Scientist: The target is the ribosome-associated translation inhibitor RaiA from Christiangramia: MLAQIQFVKIPTSEALTTYTQNKLKKLTDRFEMINSIDVYFKLENDPGGTGKICEIECSIPGTKVFAATSQHYYEHAVKIALAEIEKQLKKRKAVMMAH

The starting nanobody, numbered sequentially along its chain, is: QVQLVESGGGSVQAGGSLRLSCAASGQISRIMMMGWFRQAPGKEREGVAALPRLDGSTYYADSVKGRFTVSLDNAKNTVYLQMNSLKPEDTALYYCAAGRISTSDPLDPDRYDYWGQGTQVTVSA

The predicted pose of the binder on its target:
């Protein structure tokens, strides 16, 4: 399974990479239909301090699912975006396994 | 918190057009997705059109594709729904909604955190 983490026009972080990789492993252990995952960390100027963005694209047979959120901390954005990805994957898995 | 105010509803004959507006105010920097929903009497609320912020894509229910167009004016923090070729089955209370998560399931109302009070659209035969 191919997973890529990119820091878009922002400094890289080993701690955030490790945190994200551990979360991705838990996801891929639960959903065998995942072909690849791309994670993008971005920053927007925001007066409210919520400009730390995590975008996740997850490739599965026949389609892609995505989620994105902007939070005060990247780790929080990772958790929220992955929870949404998981909701979409559960829905797709249920359809695939309908008997 | 986020406040959403819809306008532009009304009555029109079949084949006519209406443009709905939804002005967003408050803590709008957290909004990652805007959408339009509708609910006819005795029916469940259904997604009509949506604009996930970072995807750049627009999403439409099959029943409105080719007739409705969703758009965003970032300067005014206002989302629009242009409704053309209206049919009696489009009659409903139309809601603007905003979510803090951009998703590839943007027509699911459970993905939205903030809702307007709705604007009535009535299409007569």
């Amino acid at each position: 399974m191919l997973a890529q983490i990119q820091f878009v026009k922002i400094p890289t972080s080993e701690a955030l990479t490790t945190y994200t990789q551990n979360k991705l492993k838990k996801l891929t252990d639960r959903f065998e239909m995942i072909n690849s995952i791309d994670v993008y960390f971005k920053l927007e100027n925001d007066p409210g301090g919520t400009g730390k963005i995590c975008e996740i694209e997850c490739s599965i047979p026949g389609t892609k699912v995505f989620a994105a959120t902007s939070q005060h901390y990247y780790e929080h954005a990772v958790k929220i975006a992955l929870a949404e990805i998981e909701k979409q994957l559960k829905k797709r898995k249920a359809v695939m396994m309908a008997h | 918190q986020v406040q959403l105010v819809e306008s532009g509803g009304g009555s029109v004959q079949a084949g006519g057009s209406l443009r709905l507006s939804c002005a967003a105010s408050g803590q709008i920097s957290r909004i990652m997705m805007m959408g339009w929903f509708r609910q006819a009497p005795g029916k469940e609320r259904e997604g009509v059109a949506a604009l996930p912020r970072l995807d750049g894509s627009t999403y439409y229910a099959d029943s409105v594709k080719g007739r409705f167009t969703v758009s965003l004016d970032n300067a005014k923090n206002t989302v629009y729904l242009q409704m053309n070729s209206l049919k009696p089955e489009d009659t409903a209370l139309y809601y603007c909604a905003a979510g803090r998560i951009s998703t590839s399931d943007p027509l699911d109302p459970d993905r939205y955190d903030y809702w307007g009070q709705g604007t009535q659209v009535t299409v007569s035969a």

Colleague: Every structure and binding change here is a computational prediction, not an observation.

Scientist: What happens with lysine in place of the nanobody's Tyr59 and leucine in place of Thr103?

Colleague: That variant is far less likely to bind, by the model, and has no reliable placement. Tyr59, in CDR2, has no lasting target contact, but Thr103, in CDR3, hydrogen-bonds to the target's helix at Glu84 and Gln88. Leucine cannot, which may explain the loss. The starting design remains the incumbent.

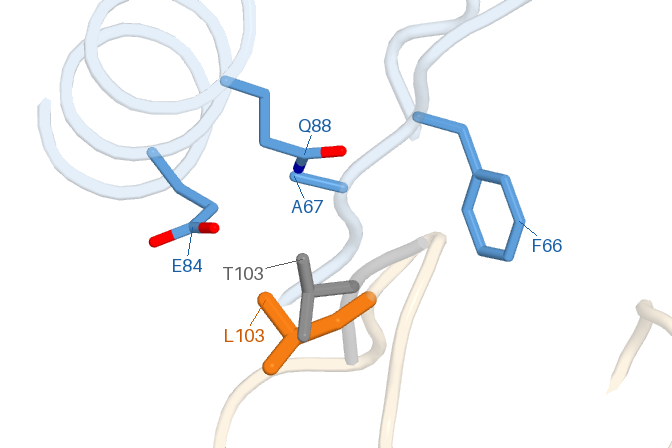
Leucine in place of Thr103 near target Glu84 and Gln88, with the old side chain gray, the new orange and target residues blue. Here and below, any dashes link polar atoms that lie close in one sampled model; a bond that most other predictions lack is treated as absent in the text.

Scientist: And phenylalanine in place of Ser29, with leucine in place of Ser102?

Colleague: Predicted binding is greatly reduced. In CDR1, Phe29 trades serine's hydrogen bond to target Asp46 for simple packing. Leu102 keeps the backbone pairing with target Ala68 and also reaches Phe66, so added contact is no guarantee of improvement.

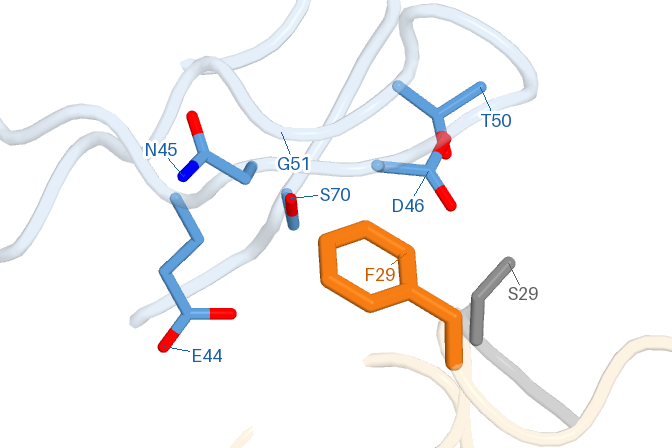
Phenylalanine in place of Ser29, near target Asp46 and Thr50.

Scientist: What about tryptophan in place of Ile101, together with leucine in place of Thr103?

Colleague: It comes out far behind in the prediction, with no convincing binding arrangement. Ile101 normally rests against target Ile80 and Glu84. Tryptophan may be too big there, but losing Thr103's hydroxyl could be enough alone.

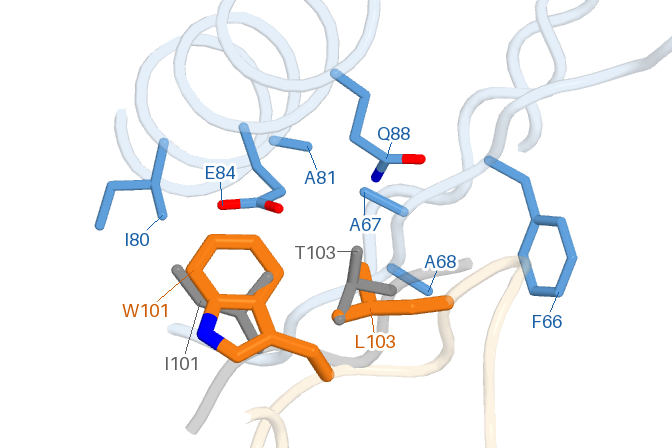
Tryptophan in place of Ile101 and leucine in place of Thr103, near target Ile80, Glu84 and Gln88.

Scientist: Suppose we take phenylalanine in place of Met32 and glutamate in place of the nanobody's Asp55?

Colleague: The variant is predicted to bind much more weakly, and its position is uncertain. Met32 lies against the target strand at Ala68 and Thr69, where a rigid ring might fit less well than a flexible chain. Asp55 has no persistent contact, though its change could also contribute.

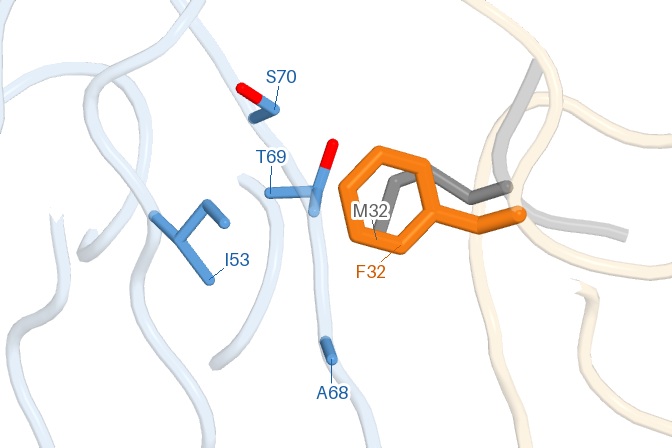
Phenylalanine in place of Met32, near target Ala68 and Thr69.

Scientist: How about asparagine in place of Leu54, aspartate in place of Ser104 and lysine in place of Arg111?

Colleague: Binding is much less likely, by the model, which cannot settle on a complex. In the incumbent, Leu54 touches target Glu55, Ser104 hydrogen-bonds to Phe66's backbone and to Gln88, and Arg111 forms a salt bridge with Glu84. Any of the three changes could be responsible.

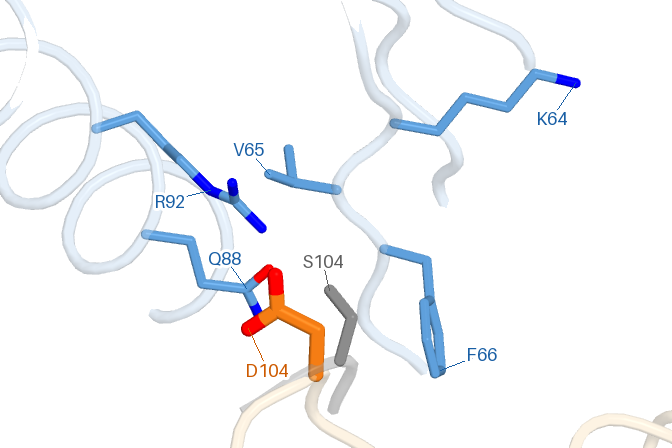
Aspartate in place of Ser104, near target Phe66 and Gln88.

Scientist: And leucine in place of Ser29, histidine in place of Thr103 and arginine in place of Ser104?

Colleague: Predicted binding is sharply reduced, with no dependable pose. All three original residues hydrogen-bond to the target through small hydroxyl side chains. Larger replacements probably cannot reproduce that close fit.

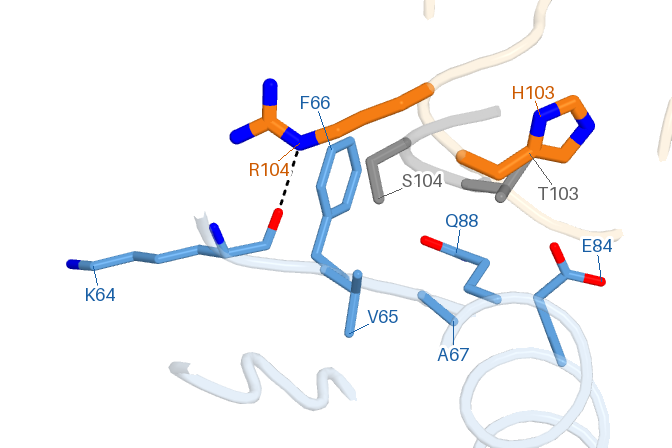
Arginine in place of Ser104 and histidine in place of Thr103, near target Phe66, Glu84 and Gln88.

Scientist: What does methionine in place of Ser102 do, alongside lysine in place of Arg111?

Colleague: The pair comes out well behind in the prediction. Met102, like leucine earlier, keeps the backbone bond to target Ala68 and adds contact with Phe66. Lys111 still bridges to Glu84 but loses contact with Lys87. Bulk at 102 may be unwelcome, though neither variant isolates it.

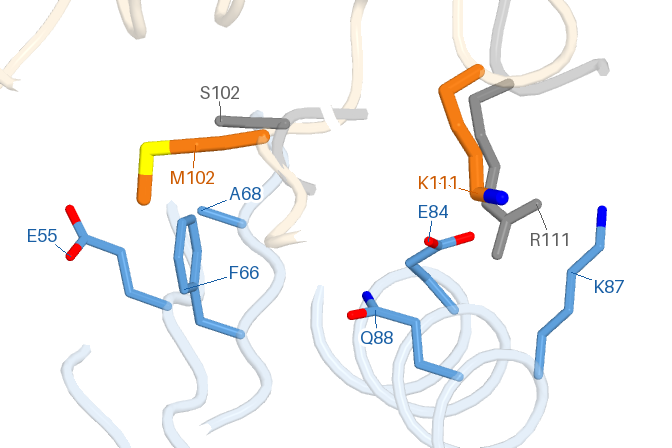
Methionine in place of Ser102 and lysine in place of Arg111, near target Phe66, Ala68 and Glu84.

Scientist: What if we have asparagine in place of Thr103 and tyrosine in place of Arg111?

Colleague: That is predicted to bind far more weakly. Asn103 holds target Glu84 but loses Gln88, while Tyr111 offers Glu84 a neutral hydrogen bond instead of a salt bridge. A new bond from Ser29 to target Thr50 apparently cannot compensate.

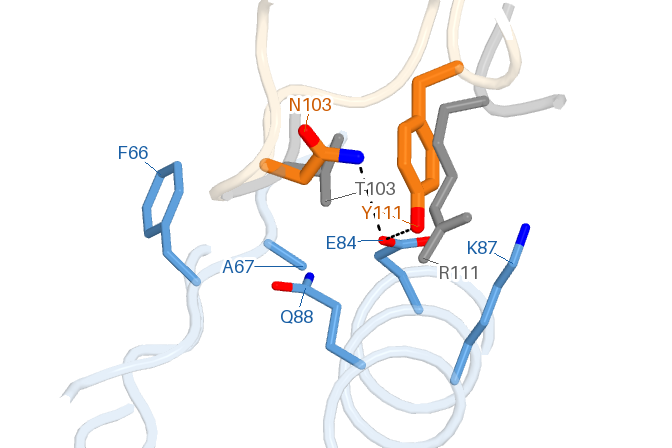
Asparagine in place of Thr103 and tyrosine in place of Arg111, near target Glu84, Lys87 and Gln88.

Scientist: And asparagine in place of Arg30, alanine in place of Thr103 and aspartate in place of Ser104?

Colleague: By the model, it is far less likely to bind, and no trustworthy complex emerges. Arg30 ordinarily leans on target Thr50. The other two changes remove both hydroxyls that engage Gln88, which seems the likelier cause. The incumbent is still the starting design.

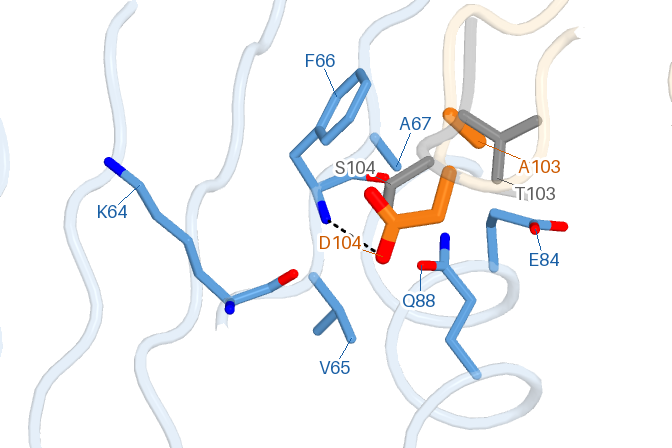
Aspartate in place of Ser104 and alanine in place of Thr103, near target Phe66, Glu84 and Gln88.

Scientist: What about leucine in place of Pro52, alanine in place of Gly99 and glutamate in place of Asp105?

Colleague: This variant is predicted to bind more tightly and becomes the incumbent. Leu52 sits against target Phe66 as proline does, and position 99 stays off the interface. Glu105 keeps the contact with Gln88 and the salt bridge to Lys91, without aspartate's close approach to the like-charged Glu84. That could ease repulsion, but the three changes share the credit.

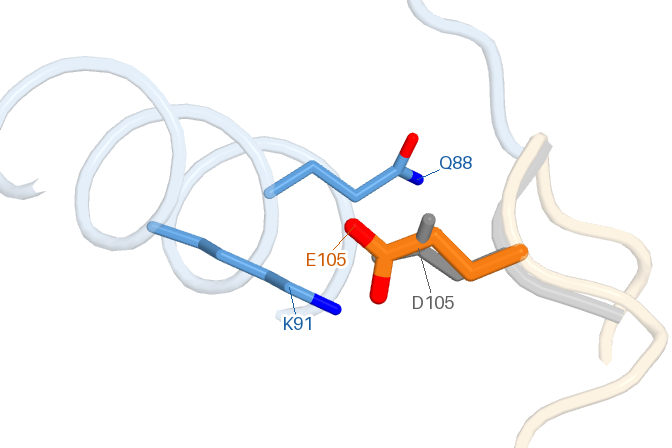
Glutamate in place of Asp105, near target Gln88 and Lys91.

Scientist: From there, how do threonine in place of Ser29 and glycine in place of Ser102 fare?

Colleague: Predicted binding is essentially unchanged, so the incumbent stays. Threonine preserves the hydrogen bond to target Asp46, and glycine the backbone bond to Ala68. Some packing goes, from 102 onto Ala68 and from Ser104 onto Phe66, seemingly at little cost.

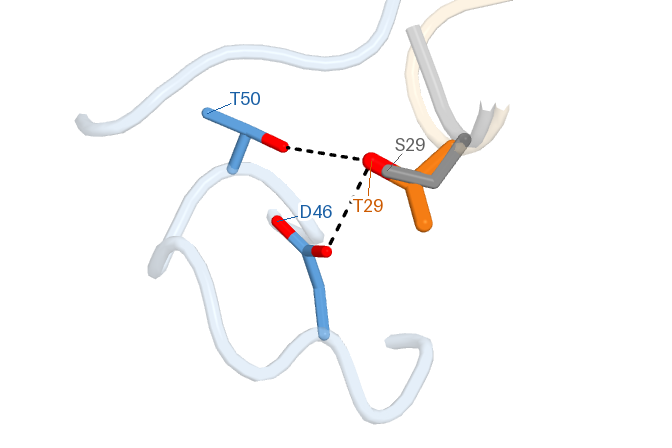
Threonine in place of Ser29, near target Asp46 and Thr50.

Scientist: And alanine in place of Ser102, aspartate in place of Glu105 and tyrosine in place of Arg111?

Colleague: The combination comes out behind in the prediction. Ala102 keeps its backbone bond, but Asp105 only grazes target Arg92, and Tyr111 cannot form the salt bridge to Glu84. Thr103 also loses both hydrogen bonds. The nanobody's Asp108 picks up Lys91, yet the overall hold on the helix looks looser.

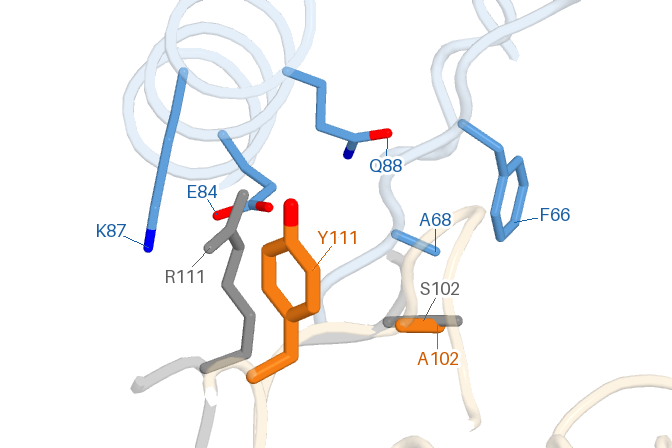
Tyrosine in place of Arg111 and alanine in place of Ser102, near target Ala68, Glu84 and Lys87.

Scientist: What comes of histidine in place of Glu105 with asparagine in place of Arg111?

Colleague: Predicted binding is reduced. The salt bridges to target Lys91 and Glu84 both vanish, and the new side chains merely brush Gln88 and Lys87. This charged helix appears to favor complementary charges over simple polarity.

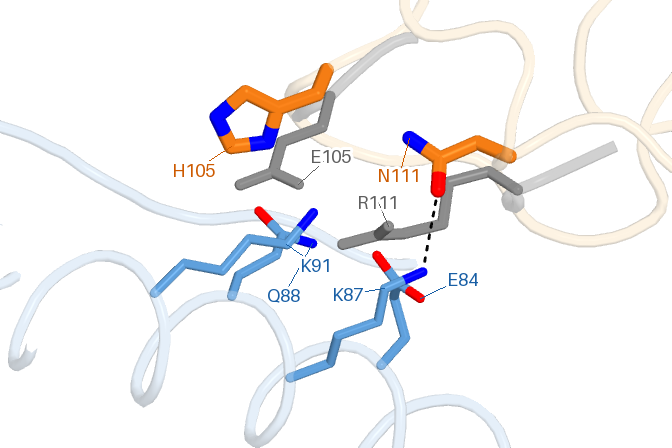
Asparagine in place of Arg111 and histidine in place of Glu105, near target Glu84, Lys87, Gln88 and Lys91.

Scientist: How about isoleucine in place of Leu52 and lysine in place of Arg100?

Colleague: It comes out about level in the prediction, and neither change is kept. Isoleucine still meets target Phe66, and position 100 bonds to Thr69 through the backbone, which lysine preserves. Elsewhere, Ser102 swaps packing on Ala68 for another hydrogen bond, and Glu105 and Asp108 gain contacts with Lys91, to no clear benefit.

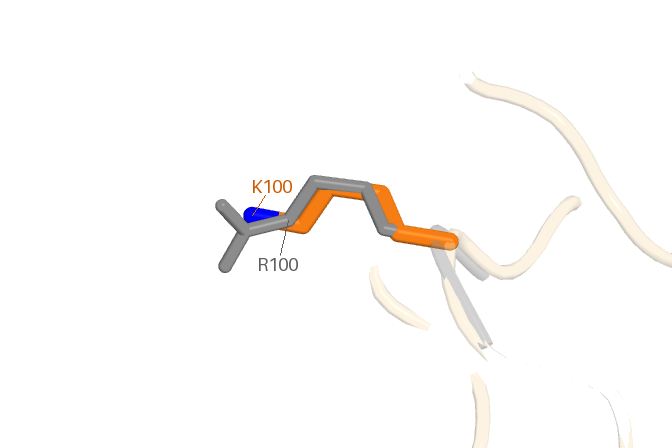
Lysine in place of Arg100, with no target residue near enough to draw.

Scientist: And isoleucine in place of Met32, plus glycine in place of Ser104?

Colleague: The variant is predicted to bind much more weakly and cannot be placed with confidence. Glycine lacks the hydroxyl that helps Ser104 link the target's strand and helix, and branched isoleucine may sit poorly against Ala68 and Thr69. Their effects cannot be separated.

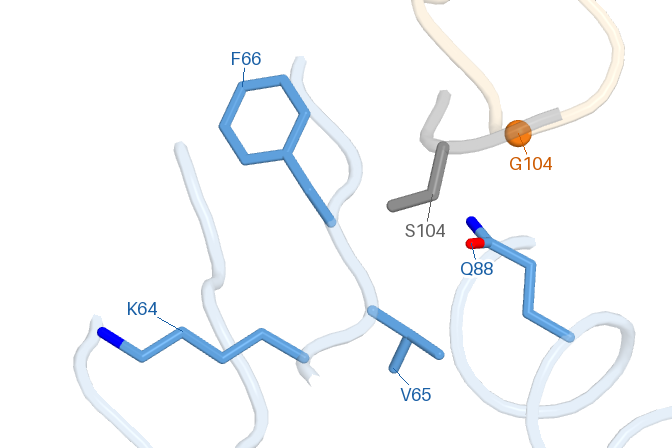
Glycine in place of Ser104, near target Phe66 and Gln88.

Scientist: What about phenylalanine in place of Met34 and alanine in place of Ser102?

Colleague: Predicted binding is improved, making this the incumbent. Position 34 has no regular target contact before or after. Ala102 retains the backbone bond to target Ala68 but not the packing, and Ser104 stops packing against Phe66. The contacts do not explain the gain.

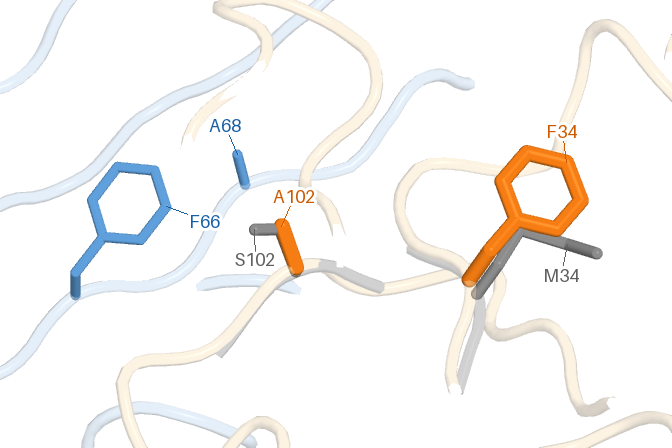
Alanine in place of Ser102 and phenylalanine in place of Met34, with target Phe66 and Ala68.

Scientist: And lysine in place of Arg100, with threonine in place of Pro106?

Colleague: It comes out ahead in the prediction, and both changes are carried forward. Lys100 keeps the backbone bond to target Thr69, while neither residue at 106 holds onto the target. Removing proline might let CDR3 settle differently, but the contacts give no explanation.

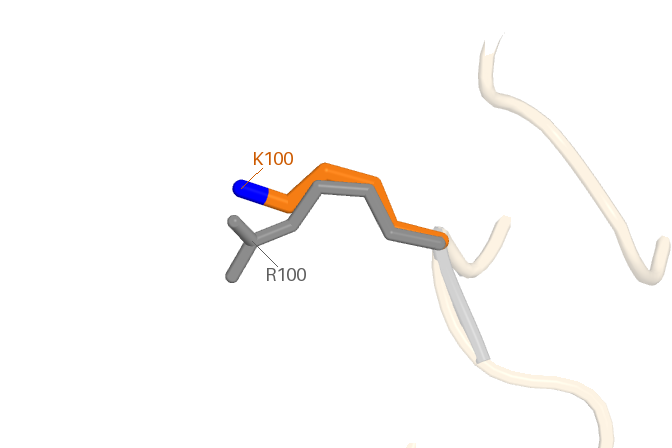
Lysine in place of Arg100, with no target residue within drawing range.

Scientist: What happens with tyrosine in place of Ala102 and glutamate in place of Thr103?

Colleague: Binding becomes far less likely, by the model, with no credible pose. Tyrosine brings bulk to the backbone pairing with target Ala68, and glutamate would put a negative charge beside Glu84, where threonine hydrogen-bonds. Either could disrupt the fit, and the incumbent stands.

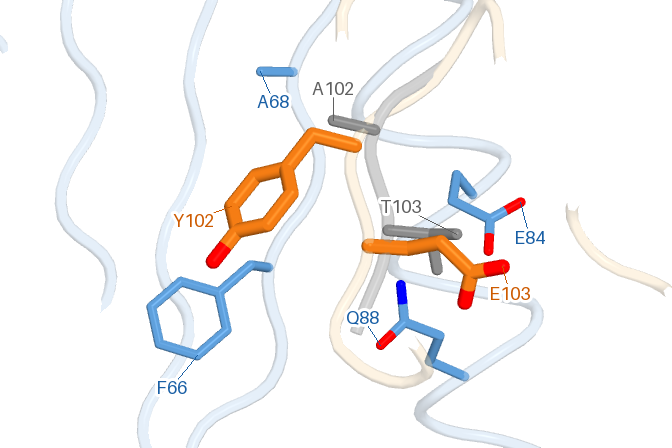
Glutamate in place of Thr103 and tyrosine in place of Ala102, near target Ala68, Glu84 and Gln88.

Scientist: Which design is best overall?

Colleague: The incumbent, carrying Phe34, Leu52, Ala99, Lys100, Ala102, Glu105 and Thr106. It has a confidently modelled interface and is predicted to bind far more tightly than the start: QVQLVESGGGSVQAGGSLRLSCAASGQISRIMMFGWFRQAPGKEREGVAALLRLDGSTYYADSVKGRFTVSLDNAKNTVYLQMNSLKPEDTALYYCAAAKIATSETLDPDRYDYWGQGTQVTVSA

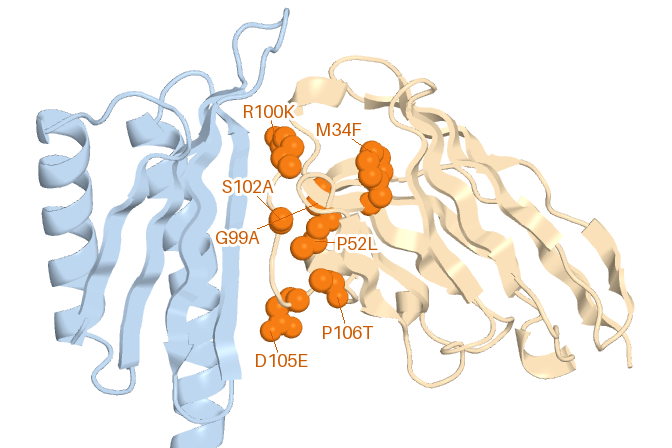
The final complex, with the target pale blue, the nanobody pale orange and side chains that differ from the start as orange spheres.

Scientist: So what does this target want from a binder?

Colleague: The predictions favor a CDR3 that pairs with the target's strand at Phe66 and Ala68 while gripping the neighboring helix. That means a small residue at 102, the hydroxyls of Thr103 and Ser104 toward Glu84 and Gln88, and hydrophobic Ile101 against Ile80. They also favor opposite charges: Glu105 for target Lys91, Arg111 for Glu84, and the unvaried Arg53 for Glu44. Around these, they support a small hydroxyl at 29 for target Asp46, methionine at 32, and leucine or isoleucine at 52 against Phe66.

They disfavor bulk at 102, replacing Thr103 or Ser104, and giving up the helix salt bridges. Since every variant combines changes, each preference for a single position remains an inference.